# Fitting a nanobody to a YhcH/YjgK/YiaL family protein

The surface covered by this nanobody was a patch of beta strands and neighbouring loops on a YhcH/YjgK/YiaL family protein from Gammaproteobacteria. It mixed lysines and acidic residues with nonpolar side chains.

Target sequence: MIIGNMNQLGMAMLPTPLLQLLQREECSHQHLLTQQDGKFDIIENDVFYLISNPTTAPEDSLKSEFHDQFIDIQILLCGQEIIATSAAITSPYSYQETKPDLIFIDQDEITNRILLSAGDFAIFYPGEVHRPTCQVNTSEKIKKAVFKVSKTWLANQ

Starting nanobody: QVQLQESGGGLVQPGGSLRLSCAASGFTFSDYAMYWVRQAPGEGREWVSVIDWDGGSTYYADSVKGRFTIARDNVKNTLYLLMDSLKSDDTAVYYCAALLDHSWQWNSVHHWGQGTQVTVSS

All structures and outcomes here were computed rather than measured, so read every change in binding as a prediction. Each step made one or more replacements in the parent, meaning the best design up to that point. Numbering is sequential along each chain, without an antibody scheme.

## CDR3 and its neighbours

Step 1 changed the binder's Asn107 to Val in CDR3. The starting design could not be placed reliably on the target, so its contacts were unknown. The variant scored below it and had no reliable placement either, leaving the cost of removing the amide unexplained.

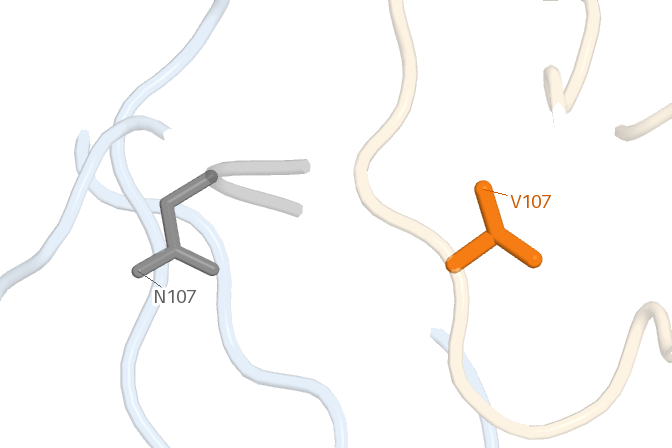
Binder Asn107 to Val, with the old binder overlaid on the new pose, the old side chain gray and the new orange; target residues, otherwise blue, are too distant to appear. Each close-up shows one of several predicted models, with close polar atoms joined by dashes; the discussion ignores those that don't recur across predictions.

Step 2 paired Leu100 to Val with Trp104 to His, shrinking two CDR3 side chains. The pair was predicted to bind worse, and no dependable pose emerged to show why.

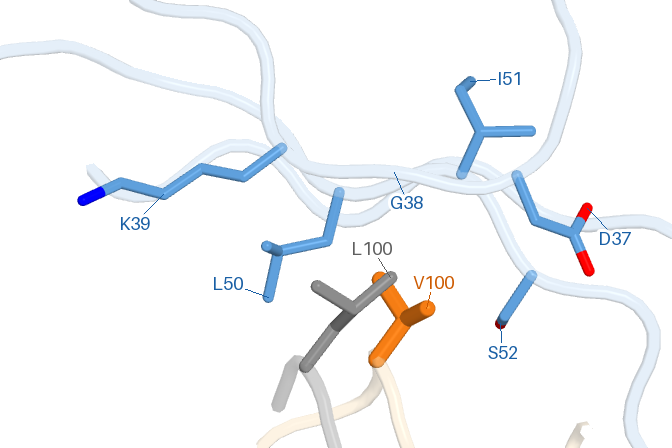
Binder Leu100 to Val beside target Asp37, Gly38, Lys39 and Leu50.

In step 3, CDR3 received Asp101 to Glu, Gln105 to Phe and Ser108 to Ala. This more hydrophobic loop scored below the parent, with its placement still uncertain.

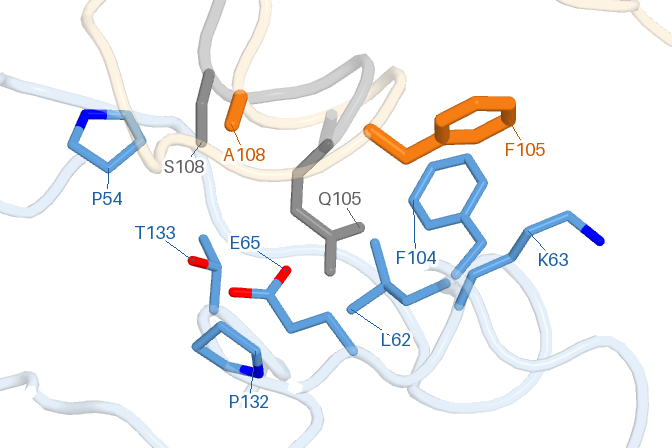
Binder Gln105 to Phe and Ser108 to Ala with target Leu62, Lys63, Phe104 and Thr133.

Step 4 combined Tyr59 to Trp in CDR2 with Asp101 to Tyr and Ser108 to Ala. Predicted binding worsened, and the added aromatic bulk brought no trustworthy pose.

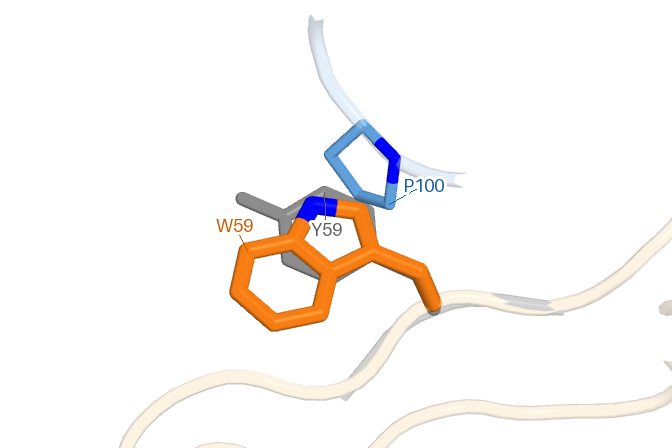
Binder Tyr59 to Trp near target Pro100, with the old binder overlaid on the new pose.

Step 5 changed only Ser108 to Gly. It scored about level with the parent and was not kept. Placement remained unresolved, but the serine hydroxyl apparently contributed little.

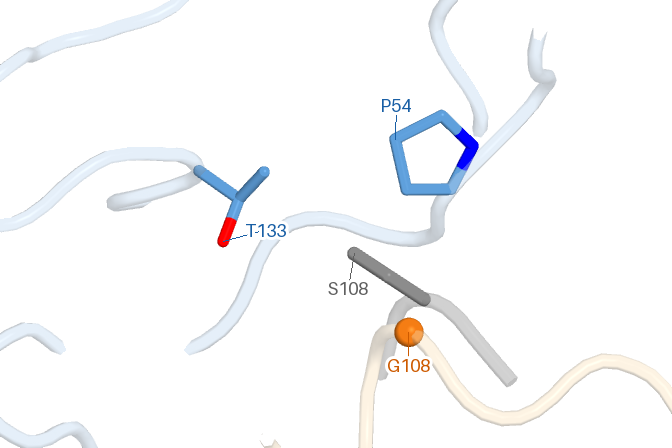
Binder Ser108 to Gly with target Pro54 and Thr133.

Step 6 brought Tyr35 to Val in CDR1, along with Leu100 to Tyr and Ser108 to Ile. The design was predicted to bind worse, again without reliable contacts to interpret.

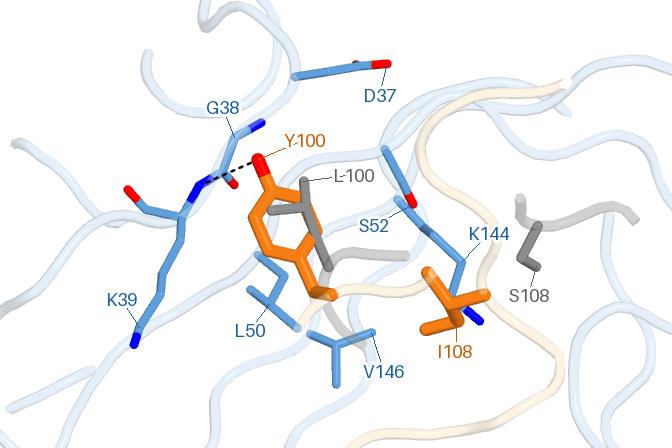
Binder Leu100 to Tyr and Ser108 to Ile with target Asp37, Leu50, Lys144 and Val146.

## The CDRs and the target's strands

Step 7 joined Ala33 to Ile in CDR1 with Leu100 to Val. Predicted binding was essentially unchanged and the pose stayed uncertain, so the starting design remained the parent.

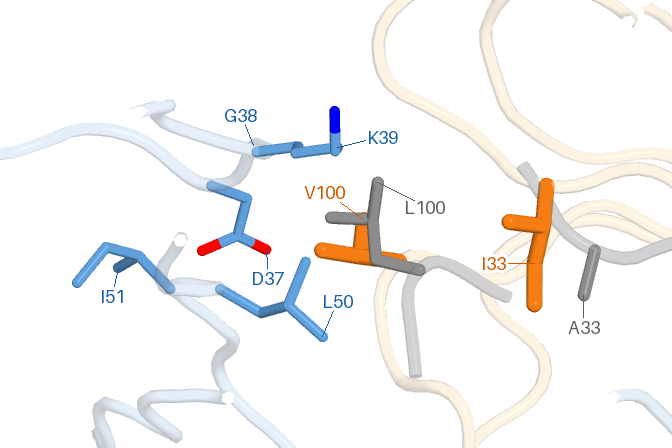
Binder Leu100 to Val and Ala33 to Ile with target Asp37, Gly38, Lys39 and Leu50.

Step 8 combined Ala33 to Ile, Trp53 to Arg in CDR2 and His110 to Ala in CDR3. It scored far above the parent, and all three replacements were carried forward.

A credible pose now appeared, with binder Arg53 resting against target Lys39. Both are positive, so they probably met through their hydrocarbon stems. Ile33 and Ala110 made no consistent target contact but might have shaped the loops, and no single replacement could be credited.

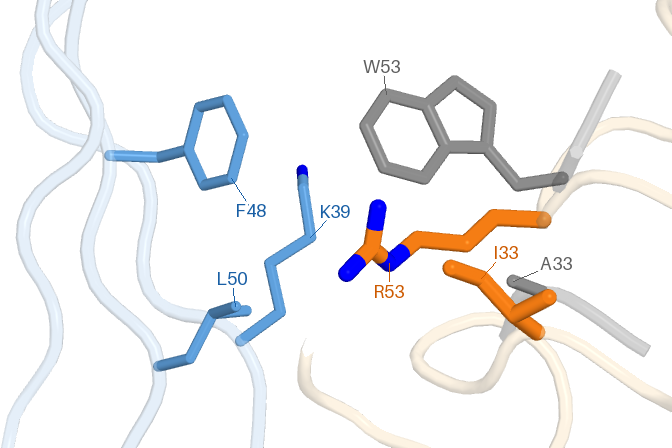
Binder Trp53 to Arg and Ala33 to Ile with target Lys39, Phe48 and Leu50.

## The middle of CDR3

Step 9 changed Ser103 to Asn and Asn107 to Tyr. Binder Ser103 had hydrogen-bonded to target Glu65, while Asn107 had bonded to the backbone of target Thr55 and lain against Ala57. The variant was predicted to bind far worse and lost its reliable pose. Larger side chains may have spoiled closely spaced hydrogen bonds, though either replacement could have been responsible.

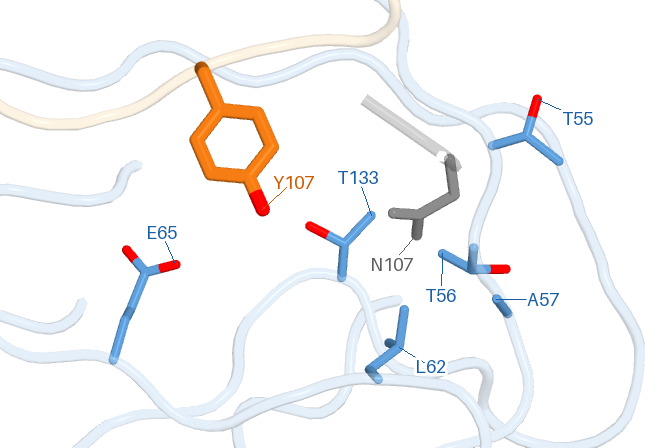
Binder Asn107 to Tyr, overlaid on the parent's pose, with target Thr55, Ala57 and Thr133.

Step 10 changed His102 to Asp and Trp104 to His. Binder His102 had touched target Leu102, hydrogen-bonded to the backbone of target Pro100, and bonded through its own backbone to target Lys99. Binder Trp104 had leaned on target Phe104. The modelled interface improved, and this design became the parent.

Asp102 formed a salt bridge with target Lys148, despite lying near the target's acidic Glu65 and Asp72. His104 took over the backbone hydrogen bond to target Lys99 and nestled against it and Leu102. Elsewhere, binder Asp52 reached target Pro100, and binder Tyr59 touched and hydrogen-bonded to target Glu97. The pair plausibly helped by adding a charge partner while keeping hold of the target's loop.

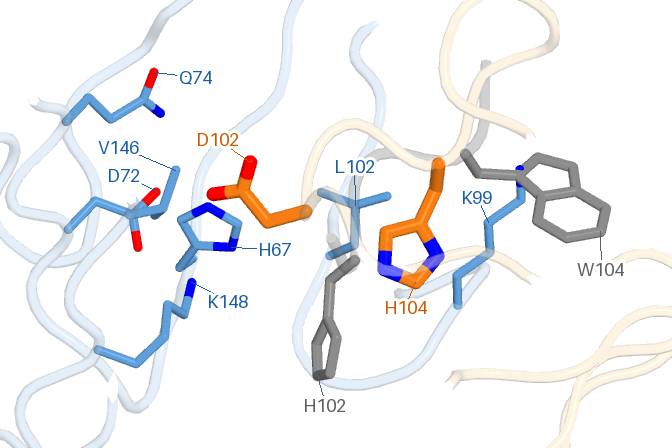
Binder His102 to Asp and Trp104 to His with target Asp72, Lys99, Leu102 and Lys148.

## Around the target's Lys39 and Lys99

Step 11 introduced Asp31 to Glu, Tyr35 to Gln and Asp101 to Ser. Binder Asp31 had lain against target Lys39 and hydrogen-bonded to its backbone, and Tyr35 had both packed against and bonded to target Lys99. Asp101 had only grazed target Ser52, Pro54 and Lys144. The variant scored far below the parent and could not be placed reliably. Disturbing CDR1's hold on both lysines was a plausible cause, although Ser101 may have contributed.

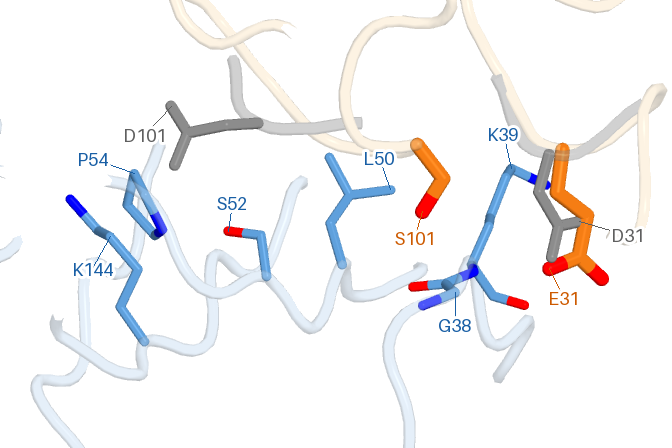
Binder Asp101 to Ser and Asp31 to Glu, overlaid on the parent's pose, with target Lys39, Ser52, Pro54 and Lys144.

Step 12 changed Leu99 to Asn at the base of CDR3, where the leucine had no lasting target contact. The modelled interface deteriorated. Asn99 had none either, and although binder Asn107 gained a hydrogen bond to the backbone of target Thr133, Tyr35 lost its packing against target Lys99 and Tyr59 its bond to target Glu97. Binder Asp102 also moved clear of target Asp72. The leucine probably supported the binding loops from within the nanobody.

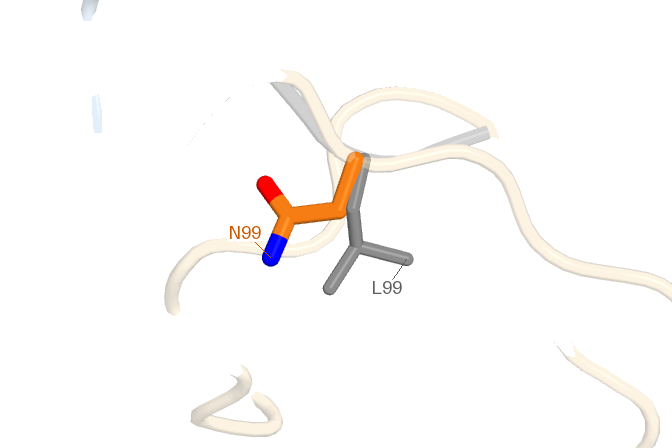
Binder Leu99 to Asn, with no target residue near enough to draw.

Step 13 paired Tyr59 to His with Leu100 to Tyr. Binder Tyr59 had lain along the target from Glu97 to Pro100, hydrogen-bonding to Glu97, and Leu100 had covered target Asp37 and Gly38. Predicted binding was far worse, with no dependable pose. The smaller ring may have covered less of the loop, or Tyr100 may have crowded the target.

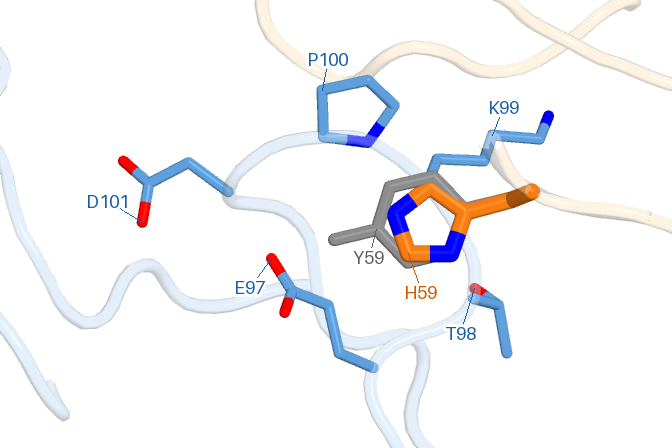
Binder Tyr59 to His, overlaid on the parent's pose, with target Glu97, Thr98, Lys99 and Pro100.

Step 14 changed Val50 to Met in CDR2, where the valine had touched target Lys99 and Pro100. The variant was predicted to bind better and became the parent.

Met50 contacted only target Pro100. Binder Asp31 gained packing against target Gly38, and Leu100 against target Ser52, while Asp52 let go of target Pro100 and Tyr59 of target Glu97. The longer, flexible methionine probably suited the nonpolar proline ring and let the nanobody settle toward the strands. Made alone, this replacement could be credited with the gain.

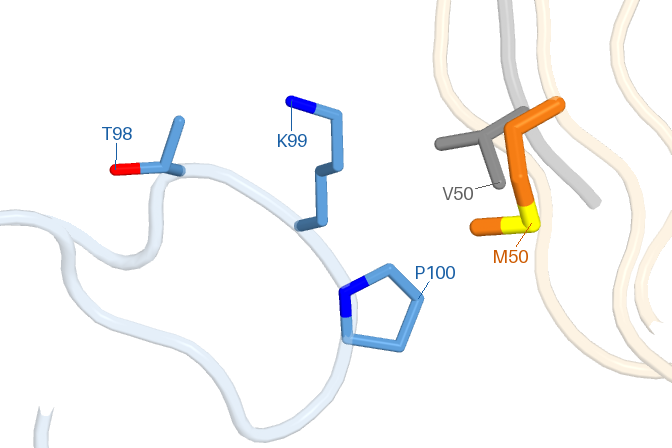
Binder Val50 to Met with target Thr98, Lys99 and Pro100.

Step 15 combined Leu100 to Tyr, Asp101 to Pro and Ser108 to Glu. Binder Leu100 had rested on target Asp37, Gly38 and Ser52; Asp101 had brushed target Ser52, Pro54, Thr133 and Lys144; and Ser108 had no persistent target partner. The design scored far below the parent, and its placement became uncertain. Every variant carrying Tyr100 had lost ground, suggesting a poor fit for the ring, but none isolated it. Proline could also have distorted CDR3.

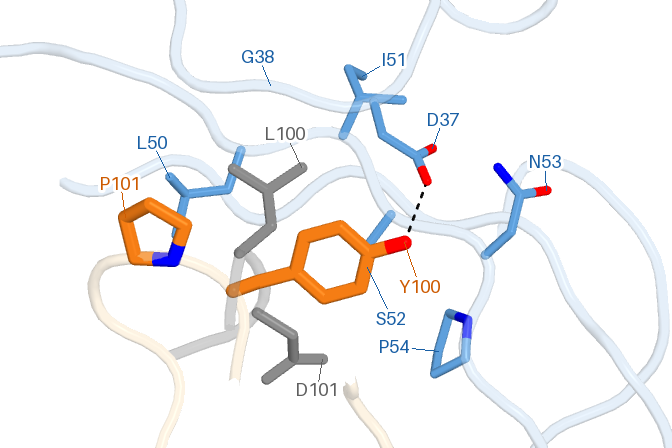
Binder Leu100 to Tyr and Asp101 to Pro with target Asp37, Gly38, Ser52 and Pro54.

Step 16 altered CDR1 with Asp31 to Glu, Tyr32 to Glu and Tyr35 to Trp. Binder Asp31 had contacted target Gly38 and Lys39, bonding to the latter's backbone. Tyr32 had skimmed target Asp37, and Tyr35 had pressed against target Lys99. The modelled interface deteriorated sharply.

The pose shifted, so that target Lys99 formed a salt bridge with binder Glu32, met Ile33 and lightly touched Glu31. Binder Trp35, Trp47 and Met50 reached target Phe104, Lys63 and Thr98, respectively. However, Met50 and Ser57 lost target Pro100, and Arg53 lost target Lys39. The new contacts apparently could not make up for the displaced packing.

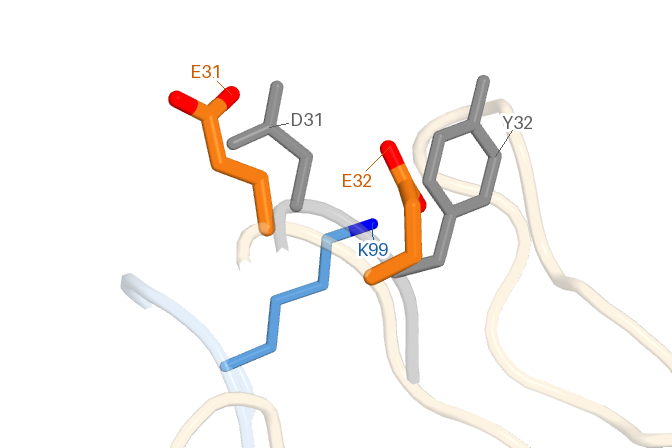
Binder Asp31 to Glu and Tyr32 to Glu near target Lys99, with the old binder overlaid on the new pose.

## The interface as a whole

The best design came from step 14 and carried Ala33 to Ile, Val50 to Met, Trp53 to Arg, His102 to Asp, Trp104 to His and His110 to Ala. It was predicted to bind far better than the start, with moderate confidence in its modelled interface.

Final nanobody: QVQLQESGGGLVQPGGSLRLSCAASGFTFSDYIMYWVRQAPGEGREWVSMIDRDGGSTYYADSVKGRFTIARDNVKNTLYLLMDSLKSDDTAVYYCAALLDDSHQWNSVAHWGQGTQVTVSS

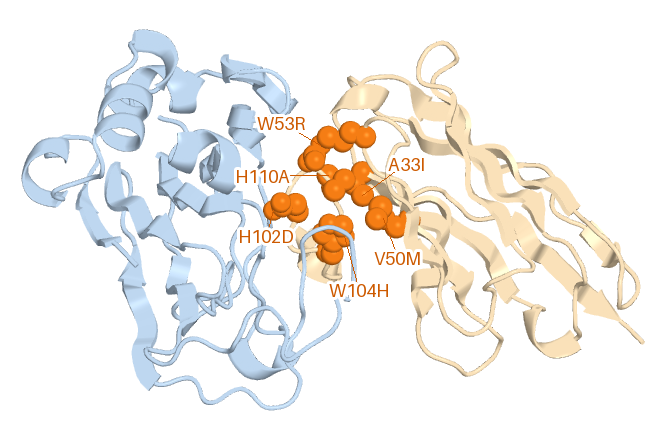
The final complex, with the target pale blue, the binder pale orange and side chains that differ from the start as orange spheres.

Along the target's strands, the predictions favored a short hydrogen-bonding Asp31 and a long Arg53 against target Lys39, an aliphatic Leu100 over target Gly38, and an acidic Asp102 facing target Lys148. Around the target's Lys99 and Pro100, they favored rings at binder Tyr35, Tyr59 and His104, a flexible nonpolar Met50 and a small Ser57. Binder amides completed the modelled interface: Gln105 bonded to the backbone of target Lys63 and packed against Leu62 and Phe104, while Asn107 bonded to target Thr133 and the backbone of Thr55.

The predictions disfavored trading the binder's hydrophobic Leu99 for polar asparagine. With less certainty, because the replacements came in groups, they also argued against tyrosine at binder position 100, larger residues at 103 and 107, and replacing Asp31, Tyr35, Tyr59 or Asp101.